The nanobody covered a largely hydrophobic patch of helix and strand, edged by polar loops, on a phosphoribosylglycinamide synthetase N-terminal domain-containing protein from Bacteroidota. All structures, and each mutation's effect on binding, were computed rather than measured.

Target sequence: MKVLLLGSGGREYTFCHQLAKSAQQPQLFIAPGNAGTAAFGTNLAVSPTDFEGLKQAAITHQIELVIVGPEVPLVEGVVDFLRMIKRYLIFCDRPFQTRGRT

Starting nanobody: EVQLVESGGGLVQPGGSLRLSCAASGFTFRTYTMAWFRQAPGKEREGVSGILPIVGLAYYADSVKGRFTISSDNAKNTVYLQMNSLRPEDTAVYYCARGYPGRFDSPDEGGYDYWGKGTLVTVSS

Predicted starting complex, target first:
């Protein structure tokens, strides 16, 4: 399964680390990602707010599942745009609030 | 018809362990977010852990990280919650829930359309 993860933060790195151990063995693409995510998949030079760029990347890499990170701006907009294409499962990650240091 | 049936609750001493099961039927299990919520007496229901079985991605509330492990058996349409190092504050009714399509890691119970009847976990010395 080919998965596109939107975001560039530490949460996205944690997702990559977890997904790399998954029995489902997904192939990972990250837009835009960071230095840490490059160890687990392919970082794409596409901003999460560049909807046409995301569409083209999803077509090019035959993406089947999009996971939208918790800090992606305009989450509702990108979800609505990608759902109009009707080619992908789209999941929004909203982790439980962390108290204290973060 | 969609059914979610929890089991595995009980009375356990602090520091003990329990494993909860949620048997799901009536839908294509692996494409939905599945989650555990809990409600202690006099408190609002809160999210505990969730899983997206299609890729095996899991999340945890901060209060249970490192102690609880969520997993799924996609062949059996079953979600498990392994609860270790249990504390009295973990005492609650635990509910299994199915998320709406396109929702993962929602702490808000409004993101879930089907709920089990719950299973009681009591942690007491």
């Amino acid at each position: 399964m080919k998965v596109l993860l939107l975001g560039s933060g530490g949460r996205e790195y944690t997702f990559c680390h977890q997904l790399a151990k998954s029995a489902q063995q997904p192939q990972l693409f990250i837009a835009p990602g960071n230095a840490g995510t490059a160890a687990f998949g392919t970082n794409l030079a596409v901003s999460p707010t560049d909807f046409e760029g995301l569409k083209q990347a999803a077509i090019t890499h035959q993406i089947e599942l999009v996971i939208v990170g918790p800090e992606v701006p305009l989450v509702e907009g990108v979800v609505d745009f990608l759902r109009m294409i009707k080619r992908y499962l789209i999941f929004c990650d909203r982790p439980f609030q962390t108290r204290g240091r973060t | 018809e969609v059914q979610l049936v929890e089991s595995g609750g009980g009375l356990v001493q602090p520091g003990g362990s329990l494993r909860l099961s949620c048997a799901a039927s009536g839908f294509t299990f692996r494409t939905y977010t599945m989650a555990w919520f809990r409600q202690a007496p006099g408190k609002e229901r809160e999210g505990v852990s969730g899983i997206l079985p299609i890729v095996g991605l899991a999340y945890y509330a901060d209060s249970v990280k490192g102690r609880f492990t969520i997993s799924s058996d996609n062949a059996k349409n079953t979600v498990y919650l392994q609860m270790n190092s249990l504390r009295p504050e973990d005492t609650a009714v635990y509910y299994c829930a199915r998320g709406y399509p396109g929702r993962f890691d929602s702490p808000d119970e409004g993101g879930y359309d089907y709920w089990g009847k719950g299973t009681l976990v009591t942690v007491s010395s």

Numbering is sequential along each chain, and all mutations were in the binder. Initially, Leu52, Ile54, Val55 and Leu57 of its CDR2 loop covered hydrophobic target residues including Phe15, Leu19 and Phe91. CDR3 lay against the target's Phe91, Asp93 and Phe96, with binder Asp105 close to the like-charged Asp93.

## Variant 1

Mutating Thr31 to Met in CDR1 raised predicted affinity, making this variant the parent, the best design so far. Threonine had no steady contact, whereas methionine lay against target Tyr88, probably because its longer nonpolar side chain could reach the ring. The pose shifted, moving binder Phe104 from target Phe91 to Cys92.

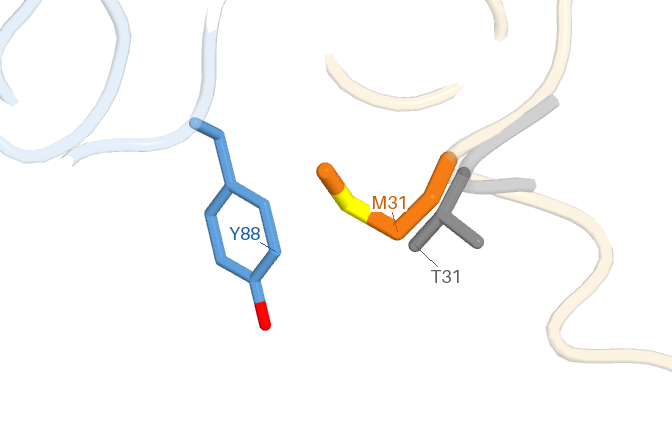
Thr31 to Met beside target Tyr88, with the old side chain gray, the new one orange and the target blue. These views use one predicted model apiece and draw its polar contacts as dashes; only those that persist from model to model count as bonds in the text.

## Variant 2

Gly56 to Tyr in CDR2, with Pro101 to Lys and Arg103 to Tyr in CDR3, gave a predicted loss. In the parent, Gly56 had grazed the target, Pro101 had no steady contact, and Arg103 had formed a salt bridge with target Asp93. The variant could not be placed reliably, leaving the cause open.

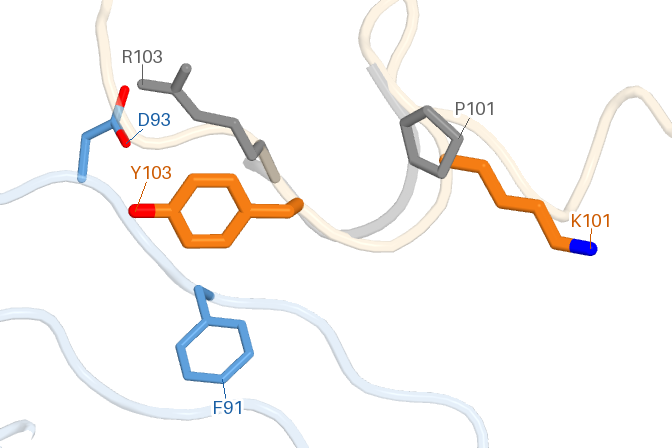
Arg103 to Tyr and Pro101 to Lys, laid onto the parent's pose near target Phe91 and Asp93.

## Variant 3

With Arg103 to Tyr alone, predicted affinity was lower. In a shifted pose, tyrosine hydrogen-bonded to target Arg83 and rested on Arg99. This apparently did not repay the loss of the salt bridge and of binder Phe104's packing against target Cys92.

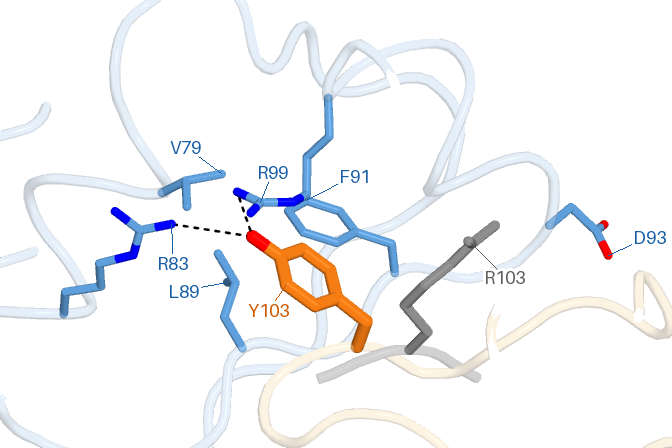
Arg103 to Tyr among target Arg83, Asp93 and Arg99.

## Variant 4

The modelled interface deteriorated sharply with Leu52 to Lys, Arg103 to Leu and Phe104 to Pro. Leu52 had touched target Ile90, Arg103 had paired with Asp93, and Phe104 had made backbone hydrogen bonds with Phe91 and Asp93. No reliable pose emerged, but each mutation could have hurt: lysine brings charge to a nonpolar contact, leucine cannot form a salt bridge, and proline has no backbone NH to donate.

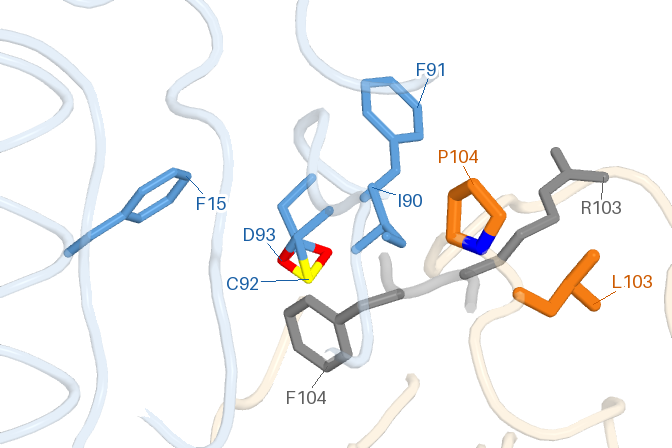
Phe104 to Pro and Arg103 to Leu near target Phe91, Cys92 and Asp93.

## Variant 5

Gly56 to Tyr with Arg103 to Tyr produced a large predicted loss. Besides removing the salt bridge, this put a bulky ring where glycine had skimmed target Gln18, Ser22 and Gln24. Crowding was plausible, though there was no trustworthy pose to confirm it.

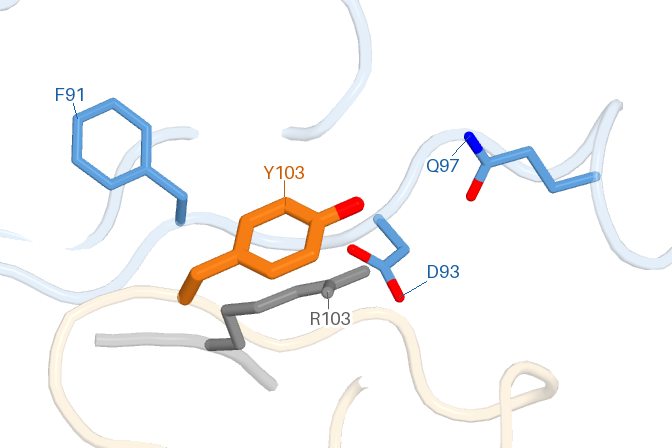
Arg103 to Tyr, laid onto the parent's pose near target Phe91, Asp93 and Gln97.

## Variant 6

A variant carrying Ala58 to Ser in CDR2, plus Gly102 to Pro and Pro107 to Leu in CDR3, was expected to be a much weaker binder. Ala58's backbone had bonded to target Gln18 and Gly102's to the Phe91 backbone, while Pro107 had brushed Asp93. A rigid proline at 102 may have broken that backbone pairing, but the pose was uncertain and no mutation was isolated.

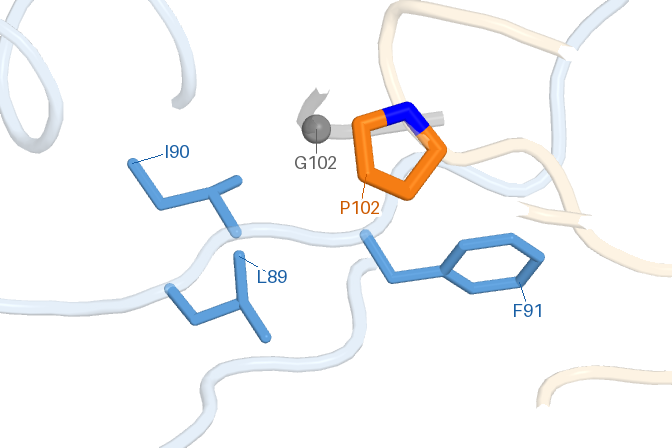
Gly102 to Pro beside target Leu89, Ile90 and Phe91.

## Variant 7

Ala58 to Tyr, Arg103 to Tyr and Pro107 to Phe together gave a predicted gain and were carried forward. Tyr58 kept the backbone hydrogen bond to target Gln18 and added packing against it. Tyr103 exchanged the salt bridge for contact with target Asp93, Arg94 and Pro95, while Phe107 found no steady partner. The pose shifted, bringing binder Leu52 and Phe104 onto target Phe91. Since Tyr103 alone had been unfavorable, the accompanying mutations seemingly offset or altered its effect.

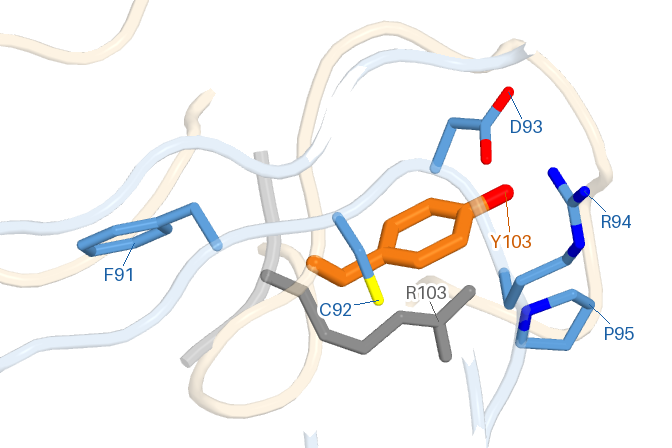
Arg103 to Tyr near target Asp93, Arg94 and Pro95.

## Variant 8

Reverting Tyr58 to Ala left predicted affinity far below the new parent's. Alanine scarcely reached target Gln18, the binder moved, and its Tyr103 lost contact with target Asp93. The ring at 58 therefore seemed to steady the interface well beyond CDR2.

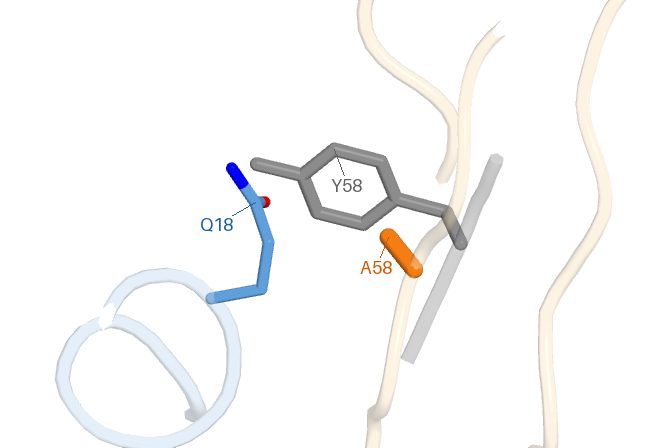
Tyr58 to Ala beside target Gln18.

## Variant 9

With Tyr100 to Trp and Asp105 to Gln in CDR3, the modelled interface improved, and this variant became the parent. Tryptophan reached target Phe96, whereas tyrosine had lacked a steady contact. Position 105 gave up a salt bridge with target Arg11 and packing against Phe15 for hydrogen bonds to the backbone of Asp93 and Arg94. A neutral amide probably suited the acidic Asp93 better as a neighbor. In the altered pose, binder Met31, Leu52 and Gly102 returned to target Tyr88, Ile90 and Phe91, respectively.

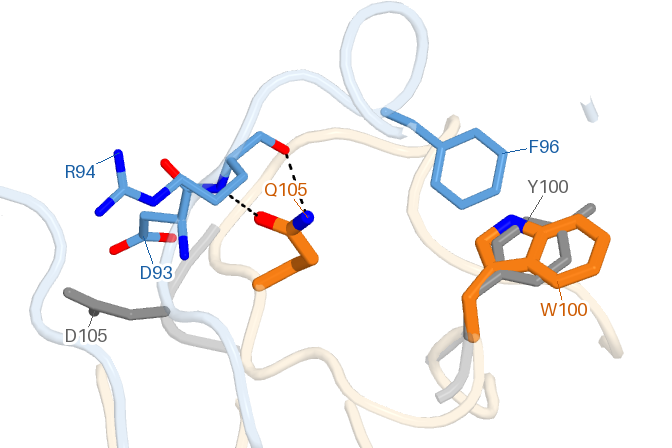
Asp105 to Gln and Tyr100 to Trp near target Asp93, Arg94 and Phe96, with the old binder laid onto the new pose.

## Variant 10

Two reversions, Met31 to Thr and Gln105 to Asp, lowered predicted affinity. Threonine lost the contact with target Tyr88 and only skimmed Leu89 and Phe91. Aspartate hardly touched target Asp93 and lacked glutamine's hydrogen bonds. Either loss could have contributed.

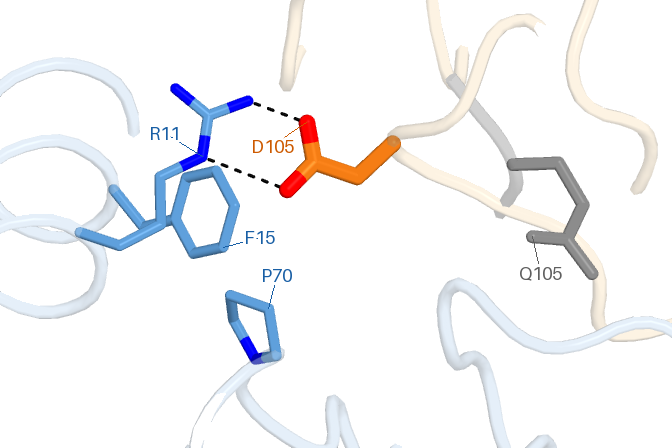
Gln105 to Asp near target Arg11, Phe15 and Pro70, with the old binder laid onto the new pose.

## Variant 11

Combining Trp100 to Tyr, Pro101 to Lys and Gln105 to Asp caused a large predicted loss. Position 100 left target Phe96, Lys101 merely grazed Leu89, and Asp105 lay against Pro95 without glutamine's hydrogen bonds. The binder shifted and its Phe104 lost the backbone bond to target Asp93, suggesting a loosened CDR3.

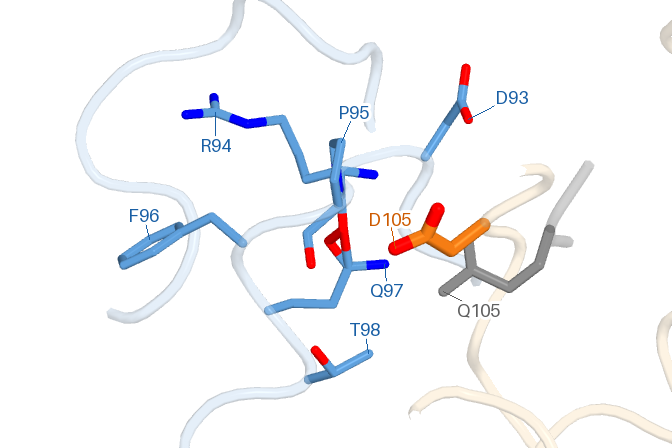
Gln105 to Asp near target Asp93, Arg94 and Pro95.

## Variant 12

Predicted affinity was far lower after Met31 to Asp, Trp100 to Gly and Phe104 to Tyr. Neither aspartate nor glycine replaced the nonpolar contacts with target Tyr88 and Phe96. Tyr104's backbone paired with target Ile90 and Cys92 instead of Phe91 and Asp93, a slip of one residue, and binder Gly102 lost its backbone bond. The slip could not be assigned to any one mutation.

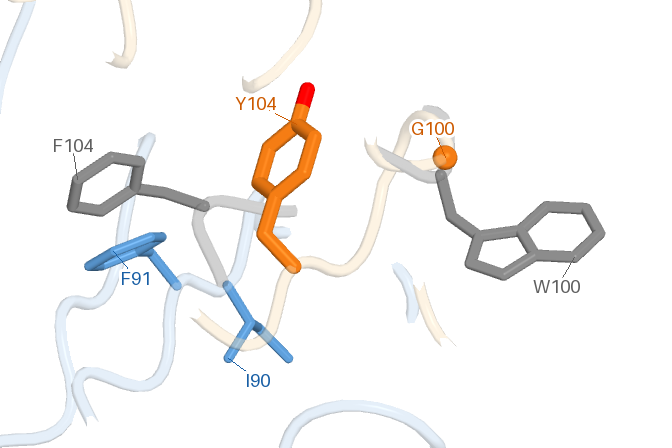
Phe104 to Tyr and Trp100 to Gly near target Ile90 and Phe91, with the old binder laid onto the new pose.

## Variant 13

Gly102 to Ser and Ser106 to Thr, both in CDR3, were expected to make a much weaker binder. Gly102 had paired with the backbone of target Phe91, and Ser106 had bonded to Asp93 through both backbone and side chain. There may have been little room for even these small additions, although no dependable pose was available to show it.

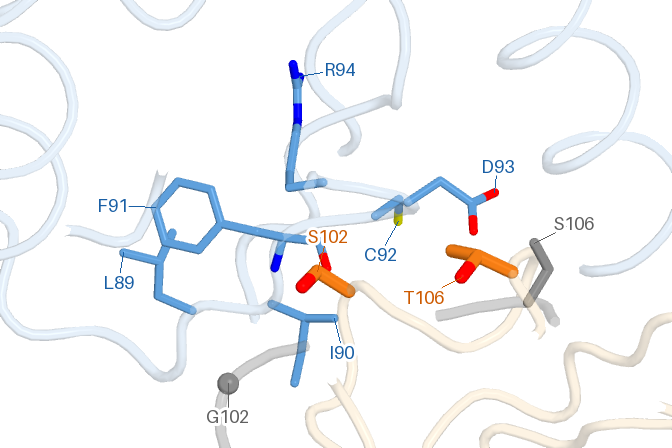
Gly102 to Ser and Ser106 to Thr, laid onto the parent's pose near target Phe91 and Asp93.

## Variant 14

Under Tyr58 to Ala and Pro101 to Lys, the modelled interface deteriorated greatly. The variant could not be positioned with confidence. Pro101 had lacked a steady contact, and removing the ring that lay on target Gln18 had already been costly in variant 8, making Ala58 the likelier cause.

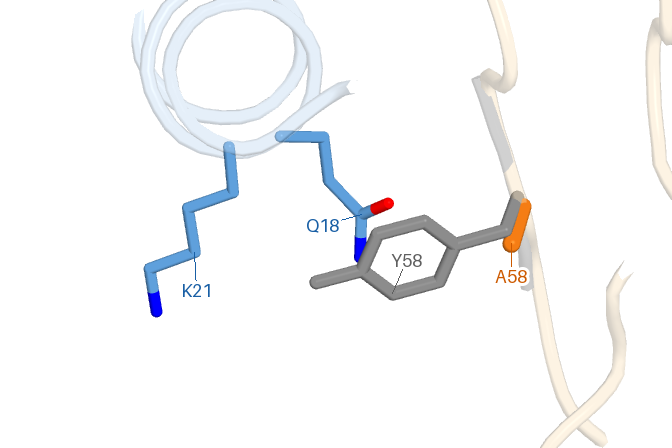
Tyr58 to Ala near target Gln18 and Lys21.

## Variant 15

Gly102 to Arg, Tyr103 to Glu and Ser106 to Ala brought a large predicted loss. Arg102 lost the backbone bond to target Phe91, and Glu103 kept none of tyrosine's packing against Phe91, Arg94 and Arg99. Ala106 paired with the backbone of target Cys92 but no longer hydrogen-bonded to Asp93. The shifted binder found new contacts with target Leu89 and Phe91, apparently too little to compensate, while losing its packing against Tyr88 and Ile90.

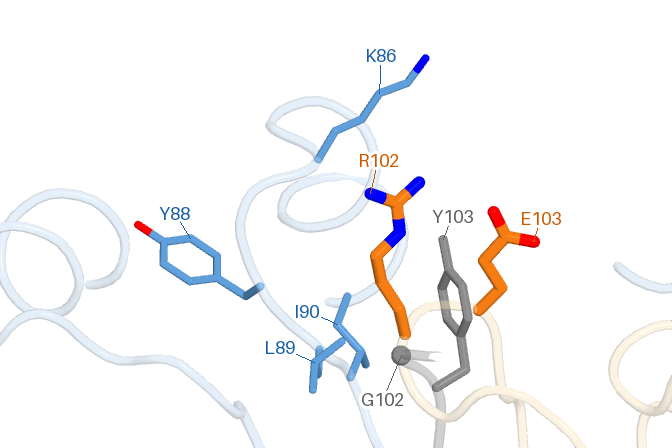
Tyr103 to Glu and Gly102 to Arg near target Lys86, Tyr88, Leu89 and Ile90, with the old binder laid onto the new pose.

## Variant 16

Gln105 to Asp on its own lowered predicted affinity. Aspartate turned to a salt bridge with target Arg11 and contact with Phe15, abandoning the backbone of Asp93 and Arg94, and binder Gly102 lost its bond to target Phe91. Glutamine's side chain can donate hydrogen bonds where a carboxylate cannot, which seemed to matter more here than the charge pair.

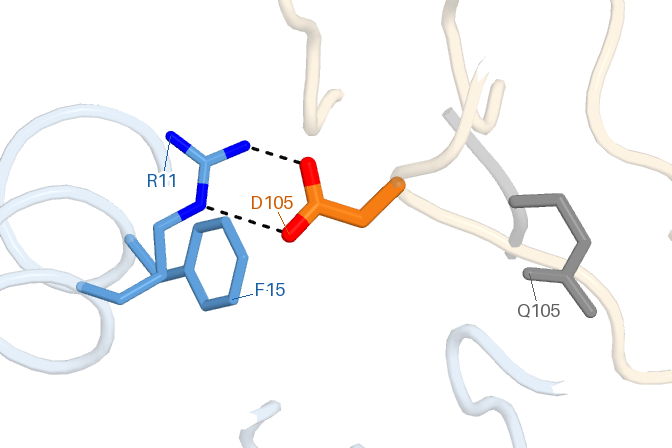
Gln105 to Asp near target Arg11 and Phe15, with the old binder laid onto the new pose.

## What the predictions favored

The best design was variant 9: EVQLVESGGGLVQPGGSLRLSCAASGFTFRMYTMAWFRQAPGKEREGVSGILPIVGLYYYADSVKGRFTISSDNAKNTVYLQMNSLRPEDTAVYYCARGWPGYFQSFDEGGYDYWGKGTLVTVSS

It carried Thr31 to Met, Ala58 to Tyr, Tyr100 to Trp, Arg103 to Tyr, Asp105 to Gln and Pro107 to Phe. Its predicted affinity was far higher than the starting design's, and its interface was modelled with moderate confidence.

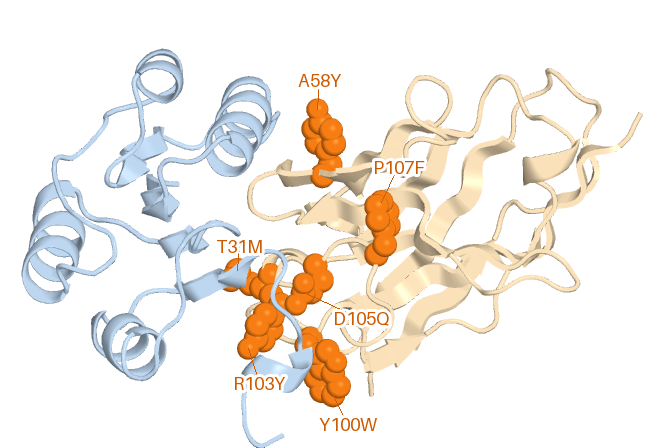
The whole final complex, with the target pale blue, the binder pale orange and the mutated side chains as orange spheres.

The predictions favored a hydrophobic CDR2 over target Phe15, Leu19 and Ile90, and a CDR3 whose Gly102 and Phe104 paired with the target backbone at Phe91 and Asp93. Single mutations supported three binder side chains: a long nonpolar Met31 against target Tyr88, an aromatic Tyr58 against Gln18, and a neutral, hydrogen-bonding Gln105 beside Asp93. Support for the binder's aromatic Trp100 and Tyr103 and its small, polar Ser106 came only from combinations.

The predictions argued against alanine at binder position 58 and aspartate at 105, even when it formed a salt bridge. Less directly, they disfavored replacing Gly56 or Gly102, introducing charge at 31 or 52, and placing proline where CDR3 paired with the target's strand.